Q: How does an antibody grip a surface where greasy side chains sit among charged ones, so that oily contact has to be won without burying unpaired charge? The target here is an IraD/Gp25-like domain-containing protein from the Terrabacteria group, possibly one domain of a longer chain. Target sequence: MTVVARLSAPAAEADRVREAALAALFRHLDPLRGGPDGTGWPFGRPVQYGEVFGVLQRAVGDVLVEEIRMFAADPVTGRRGAPVDRIEVAAGALVFSYQHQVVVAARAEEERG
The starting antibody Fv, heavy chain then light chain: VH: QVQLQESGPGLVAPSQSLSITCTVSGFSLTNYDVNWVRQPPGKGLEWLGMISYDGKTAYNSALKSRLSISKDNSKSQVFLKMNSLHTDDTARYYCARAKGFLLLYWGQGTTLTVSS VL: DIVLTQSPASLSASVGETVTITCRASGNLYMGLAWYQQKQGKSPQLLVYYSFLLFDGVPSRFSGSGSGTQYSLKINSLQPEDFGSYYCQHFGPPPTTFGGGTKLEIK

A model of the two together, with the target as the first chain:
Amino acid sequence: MTVVARLSAPAAEADRVREAALAALFRHLDPLRGGPDGTGWPFGRPVQYGEVFGVLQRAVGDVLVEEIRMFAADPVTGRRGAPVDRIEVAAGALVFSYQHQVVVAARAEEERG
Amino acid sequence: QVQLQESGPGLVAPSQSLSITCTVSGFSLTNYDVNWVRQPPGKGLEWLGMISYDGKTAYNSALKSRLSISKDNSKSQVFLKMNSLHTDDTARYYCARAKGFLLLYWGQGTTLTVSS
Amino acid sequence: DIVLTQSPASLSASVGETVTITCRASGNLYMGLAWYQQKQGKSPQLLVYYSFLLFDGVPSRFSGSGSGTQYSLKINSLQPEDFGSYYCQHFGPPPTTFGGGTKLEIK
């Protein structure tokens, strides 16, 4: 599966925020050590939009998560379908992270936070 | 326990064809991908190709015209076939159980020598 | 196809030293990079995946880092069992390829 996320953060923090978001995605969506309890992705457990949103938001703190797209991606061909809110995982299969992308829209410092 | 074991002819003449069998145990080929990797004597690793749990294949671009990977899920076997062998195809051939392209469990490999 | 260039091709180091091996890609890998160790006469073993995650049972003296086209494997406080060959492998844009390898020898 592929996650493409767009965040909004101050320009000085953009690289830190992008790195934190990517690390959180790969840690959570890790077939070996990921999943909701960090013991590996359960076989056949789907990936839901809300859990990916929560993972990103916890990782970046008060940074605005503007948009998340999730894709069933084929790492063999490099092709992906349309965005979905739920990634189905076949019974006895595990999730595989493929080409996650995080774009941070840098903004000038603002007083209202 | 997860095991993979490669078996092949050992010695083959140039221009002939190769067939290597990877026999697996401790997992189902309907749930896991298998990759093939070779290593010429004293040299590095070269990815050859893969067959996914659902039967899709992918191949090394330079070798694609000579390679074929297939499997028999009921026999727990994966097959590597290579045509038009050259002496440069002399190598140790590995199969590996994968999650995608993460090669988690490797067989011990089997040596192929291509010599006239 | 993505070409992975490993540096150095070989190095000598003593037990207790810290070494860094690099893998440079001809295109963005999106952190789809793994590191393998191969000891003499043995099959390769996975060390690091997704650039920075350690595989089970790998000592914490190993660490991976990098993104985009530049990746590194660092080995702190070398042990006798760490000598051998190291390979990077990408699974960014298809197809997957290996780097040329780095041979780590005892000084």
What does the starting interface look like?

A: Every structure and every outcome here is computed, not measured: a model predicts each interface and scores it. Residues are counted sequentially along each chain. The target offers nonpolar L22, A23, F26, P31, L32, L94 and F96, with charged D30, R27, R33 and D74 close by. In the starting model, light F52, F55 and M31 cover the greasy helix and loop, while light D56 pairs with target R33 and heavy K56 with target D74. The third heavy loop reaches target P31, L32, P75, V76, L94 and F96.

Q: Take the light Y to F substitution at position 50, in CDR-L2. What happens?

A: It is predicted to improve binding, and this mutant becomes the best design so far. Y50 touches target F26 and S97, and its side chain hydrogen-bonds to the backbone of S97. F50 gives up that bond but keeps both neighbours and adds target F96; light P94 also gains V76. A likely reason is that a fully nonpolar ring suits the two phenylalanines better than one carrying a hydroxyl.

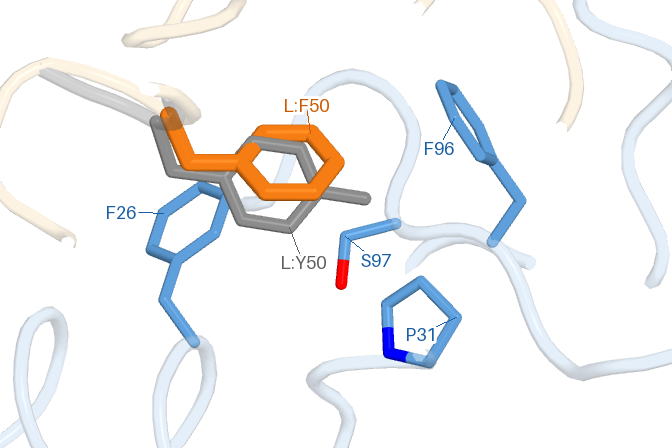
Light Y to F at position 50, with the old side chain gray, the new one orange and target F26, P31, F96 and S97 blue. Only one of the repeated predictions is pictured each time, with dashes for its possible hydrogen bonds; a bond that most other predictions lack is treated as absent in the text.

Q: Next, light Y to V at position 30, in CDR-L1?

A: This substitution is predicted to be very harmful, so the best design so far stays as it is. Y30 lies against target Q99 and Q101. The model finds no dependable placement for V30, so its contacts can't be read. One inference is that V, small and without a ring, cannot replace the broad aromatic face beside those glutamines.

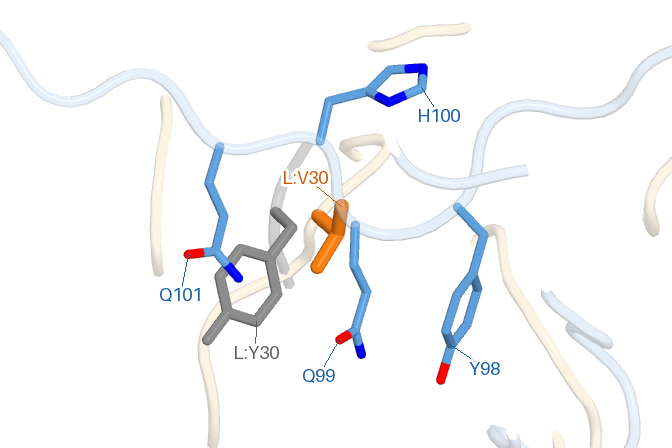
Light Y to V at position 30, laid onto the earlier design's pose, near target Y98, Q99, H100 and Q101.

Q: And heavy L to V at position 104, in CDR-H3?

A: The mutant is far inferior by the score and is set aside. L104 meets target L32, one greasy side chain against another. V is greasy too, but shorter, and may fill the contact less well. Its modelled position is too uncertain to show what replaces the old contact.

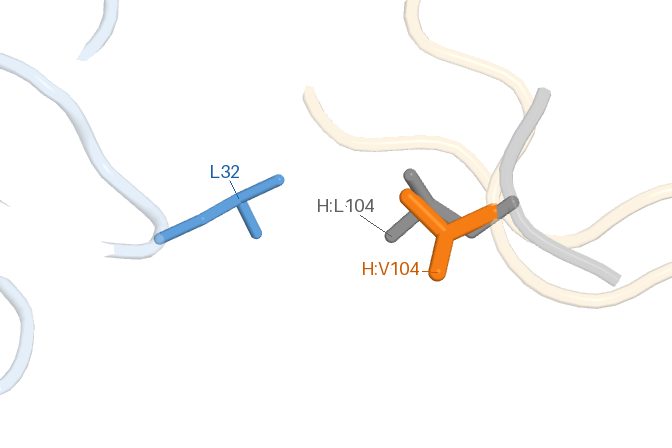
Heavy L to V at position 104, near target L32.

Q: What about light Y to M at position 49, a framework residue?

A: It is expected to reduce affinity sharply, and the best design so far is unchanged. Y49 does two jobs: it hydrogen-bonds to target D30 and rests against D30 and L32. M can offer greasy contact but has neither the ring nor the hydroxyl, which plausibly accounts for the loss. The model does not settle on a pose for M49.

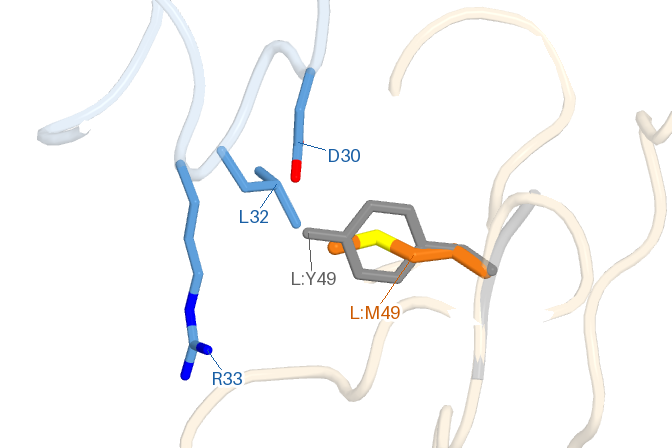
Light Y to M at position 49, laid onto the earlier design's pose, near target D30, L32 and R33.

Q: Heavy G to K at position 100, in CDR-H3?

A: Binding is predicted to be badly impaired, and the substitution is not kept. G100 has no side chain and only grazes target F96. K adds a long, positively charged one right beside heavy K99, and crowding two like charges together is a possible cause. No trustworthy contacts emerge for K100.

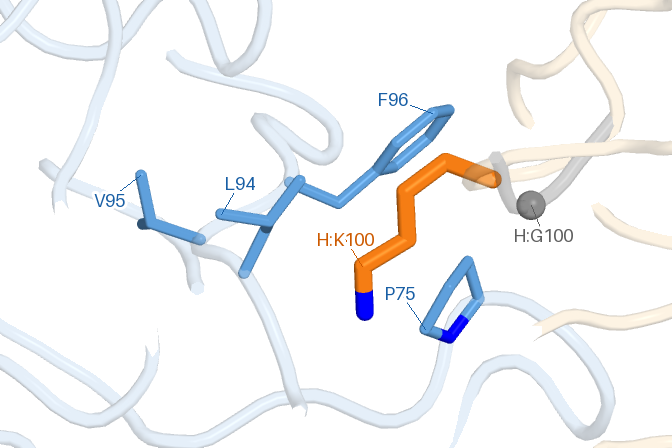
Heavy G to K at position 100, laid onto the earlier design's pose, near target P75, L94, V95 and F96.

Q: Light F to P at position 91, in CDR-L3?

A: By the score this mutant is much inferior, so the best design so far holds. F91 sets its ring against target F96. P has no aromatic ring to offer, and losing that ring-to-ring contact is the simplest inference. Where P91 would sit remains unclear in the model.

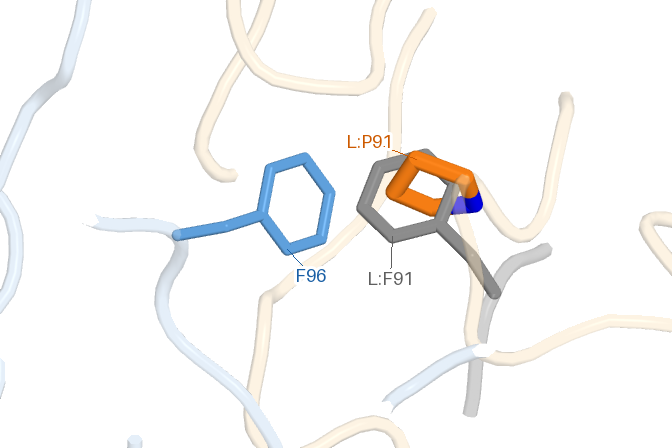
Light F to P at position 91, laid onto the earlier design's pose, near target F96.

Q: Back at light position 30, what does Y to R do?

A: It is predicted to be severely harmful, and Y30 stays. Yet R30 still touches target Q99 and Q101, and the backbone of light G92 gains a hydrogen bond to target Y98. Heavy K56 loses its salt bridge with target D74, far from the substitution. The contact list doesn't fully explain so large a drop; R does replace an aromatic ring with a charged chain, which may matter.

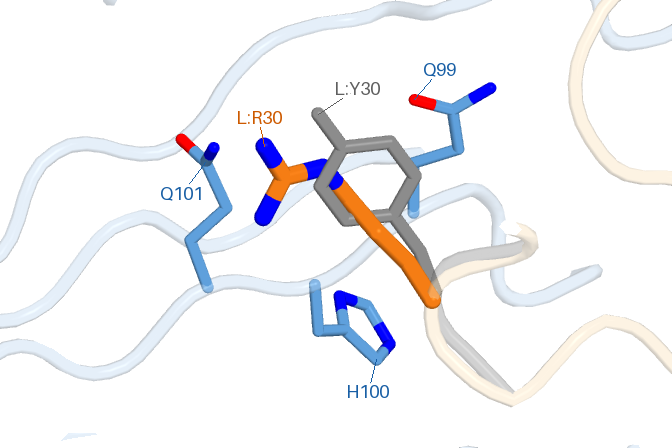
Light Y to R at position 30, near target Q99, H100 and Q101.

Q: Light L to G at position 53, in CDR-L2?

A: A large loss of affinity is expected, and the mutant is dropped. L53 covers parts of target R27 and D30. G removes the side chain altogether, so the probable cost is the contact it made. The model is unsure of the interface around G53.

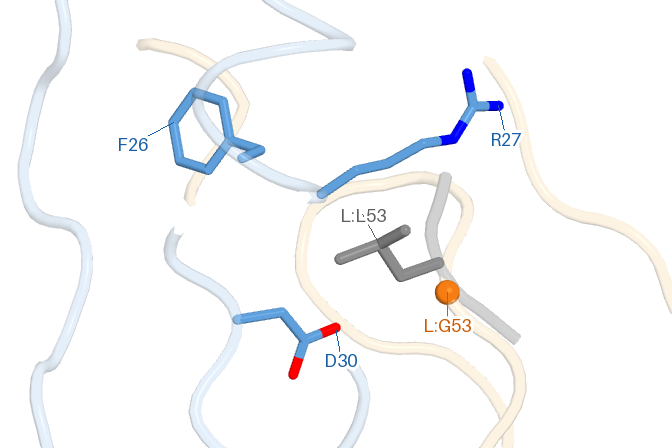
Light L to G at position 53, near target F26, R27 and D30.

Q: Light Y to W at position 49?

A: Much inferior by the score; Y49 remains in the best design so far. W keeps an aromatic surface but is bulkier and lacks the hydroxyl of Y, which in the current model bonds to target D30. That fits the result with M, though W49 has no reliable pose to confirm it.

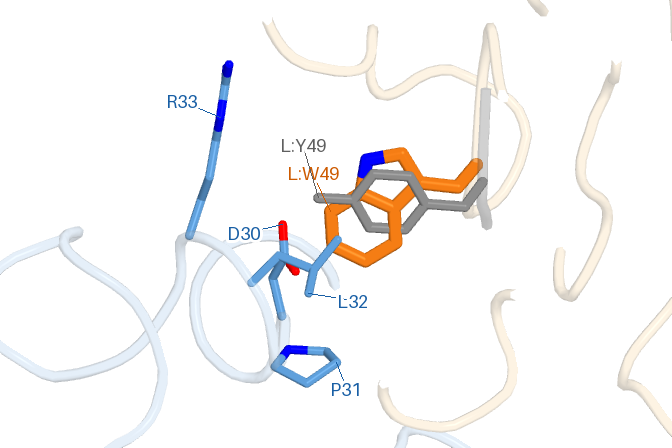
Light Y to W at position 49, laid onto the earlier design's pose, near target D30, P31, L32 and R33.

Q: And Y to R at that same light position 49?

A: This too is predicted to impair binding greatly, and it is not carried forward. R could in principle attract the negative charge of target D30, but it brings no aromatic ring to set against D30 and L32. The inference is that charge alone does not stand in for Y. No firm placement of R49 is available.

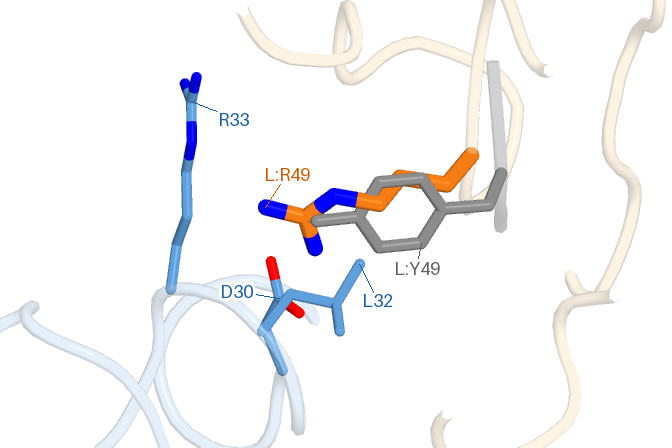
Light Y to R at position 49, laid onto the earlier design's pose, near target D30, L32 and R33.

Q: Light F to W at position 55, in CDR-L2?

A: The substitution is predicted to be strongly harmful, leaving the best design so far in place. F55 rests on target L32. W is also aromatic and greasy, so its greater size is the likelier problem. The model can't say with confidence where W55 goes.

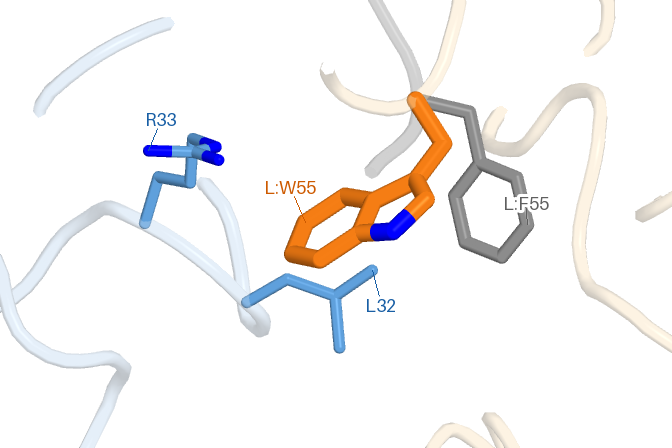
Light F to W at position 55, near target L32 and R33.

Q: Light Y to L at position 30?

A: It is expected to reduce affinity heavily, so Y30 is retained. L is larger than V and still greasy, but it has no ring to lay against target Q99 and Q101. That again points to aromaticity, though only as an inference, since L30's position is poorly defined.

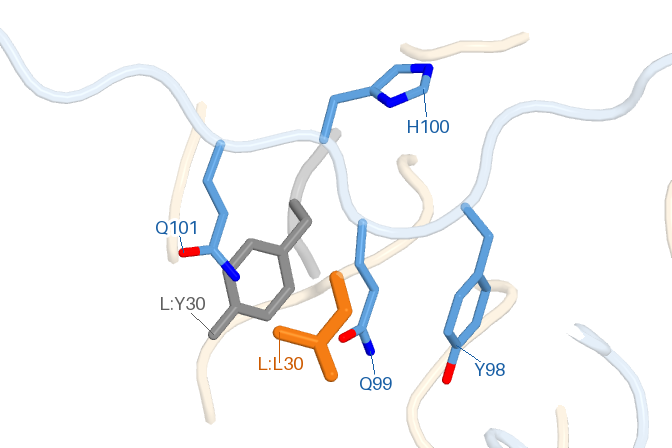
Light Y to L at position 30, laid onto the earlier design's pose, near target Y98, Q99, H100 and Q101.

Q: Heavy K to L at position 99, in CDR-H3?

A: This mutant is superior by the score and becomes the best design so far. K99 lies among target P31, L32 and L94; L99 keeps P31 and L94 and exchanges L32 for F96. Heavy N31 gains a hydrogen bond to the backbone of target G92. There are losses too: the salt bridge from heavy K56 to D74, the heavy F101 contact with P75 and the light L53 contact with R27. A plausible reason for the net gain is that an uncharged, greasy side chain suits these nonpolar neighbours better than K.

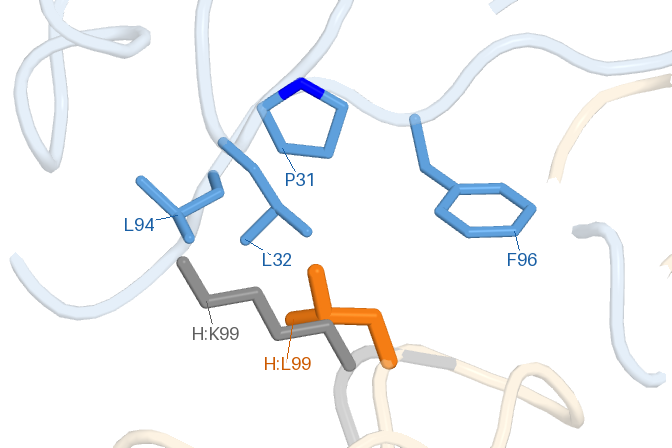
Heavy K to L at position 99, near target P31, L32, L94 and F96.

Q: Light Y to F at position 30?

A: It is predicted to be harmless, scoring about level, so the best design so far keeps Y30. F30 touches the same target residues, Q99 and Q101. The two side chains differ only by a hydroxyl, which therefore seems to contribute little here.

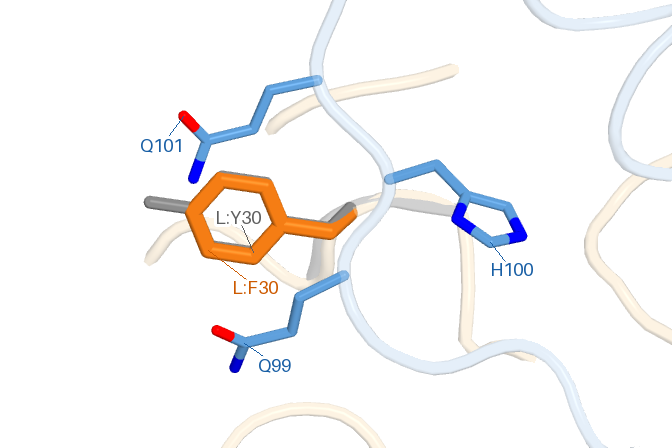
Light Y to F at position 30, near target Q99, H100 and Q101.

Q: Light G to Q at position 32, in CDR-L1?

A: Binding is predicted to be impaired, and G32 stays. G32 makes no steady contact with the target. Q32 reaches target Y98, as does light P93, but light P94 loses T77 and G78. Perhaps the added bulk disturbs the neighbouring loop, so that new contacts come at the expense of old ones.

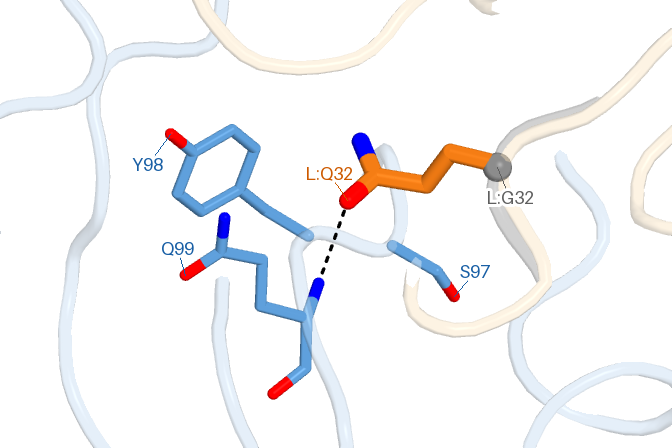
Light G to Q at position 32, near target S97, Y98 and Q99.

Q: Light L to F at position 53?

A: Far inferior by the score, and not adopted. L53 now touches only target D30, while F53 moves onto F26 and R27. Light F52 loses those same two residues, and light M31 loses L22. The larger ring seems to displace a neighbour rather than add to it, even though the backbone of light G92 gains a hydrogen bond to target Y98.

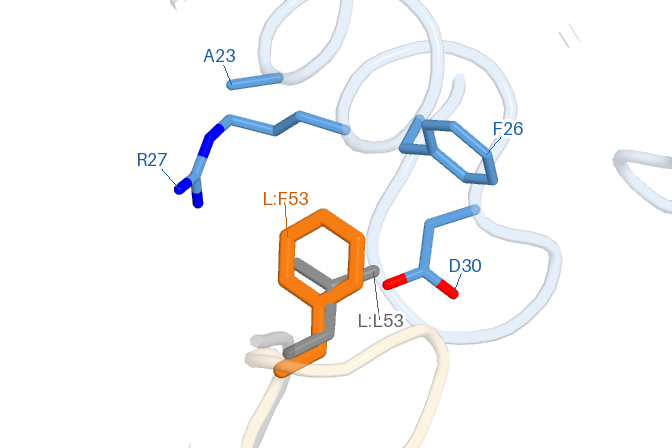
Light L to F at position 53, near target A23, F26, R27 and D30.

Q: Heavy G to Y at position 100, with L99 now beside it?

A: It is expected to enhance affinity, and this mutant becomes the best design so far. G100 has no steady contact with the target, whereas Y100 touches P75, V76 and F96. The likely benefit is a large aromatic side chain covering nonpolar surface that G leaves open.

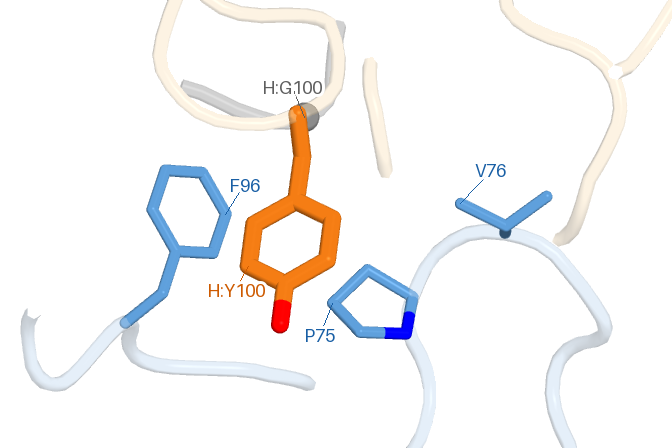
Heavy G to Y at position 100, near target P75, V76 and F96.

Q: Heavy Y to E at position 100?

A: The score barely distinguishes the two, so the substitution is predicted to be neutral and Y100 is kept. E100 holds on to target P75 and F96 but loses V76. The contacts don't show what offsets that loss.

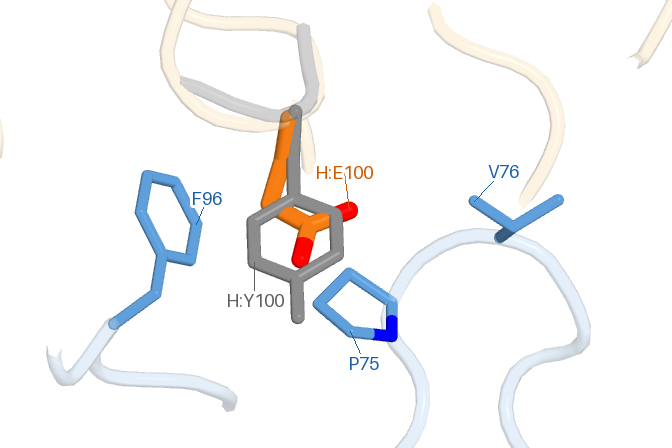
Heavy Y to E at position 100, near target P75, V76 and F96.

Q: Which design stands as the overall best?

A: The one carrying light F50, heavy L99 and heavy Y100. It is predicted to bind far better than the starting design, and its modelled interface is confident, though whether it really binds is unknown. Its sequence, heavy chain then light chain: VH: QVQLQESGPGLVAPSQSLSITCTVSGFSLTNYDVNWVRQPPGKGLEWLGMISYDGKTAYNSALKSRLSISKDNSKSQVFLKMNSLHTDDTARYYCARALYFLLLYWGQGTTLTVSS VL: DIVLTQSPASLSASVGETVTITCRASGNLYMGLAWYQQKQGKSPQLLVYFSFLLFDGVPSRFSGSGSGTQYSLKINSLQPEDFGSYYCQHFGPPPTTFGGGTKLEIK

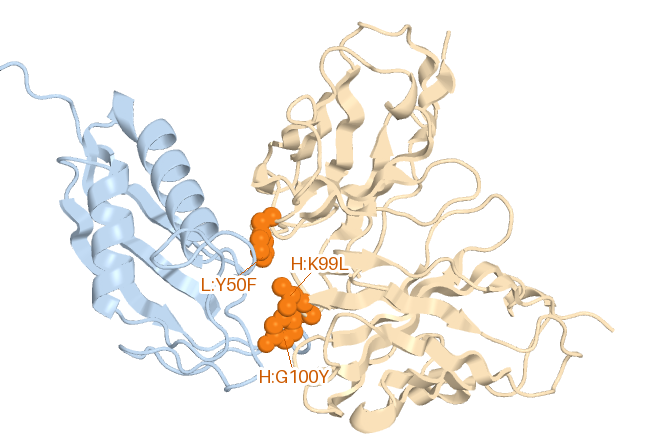
The whole final complex, with the target pale blue, the binder pale orange and the side chains that differ from the start shown as orange spheres.

Q: So what does this target want from a binder?

A: The predictions favor greasy side chains of well-matched size, with polar groups only where they have a partner. Around target F26 and F96, light position 50 favors F over Y, and light 91 favors F over P. Heavy 99 prefers L to K among P31, L94 and F96.

Beside target Q99 and Q101, light 30 calls for an aromatic ring: Y and F score alike, while V, L and R all fall far behind. Near D30 and L32, light 49 favors Y over M, W and R, which suggests that ring and hydroxyl both matter.

Size counts too. Light 53 favors L over both the smaller G and the larger F; light 55 favors F over W, and heavy 104 favors L over V, both against target L32. Light 32 is better left as G than changed to Q.

Heavy 100 benefits from a side chain that reaches P75 and F96. Y and E score alike there, so the gain over G is not purely a matter of greasiness. K does badly, but it was tried while K99 was still next door, so that warning may not hold beside L99.

The salt bridge between light D56 and target R33 persists in the final model, but no substitution tests it. The one between heavy K56 and target D74 is absent from the final model, so the predicted gains do not depend on it.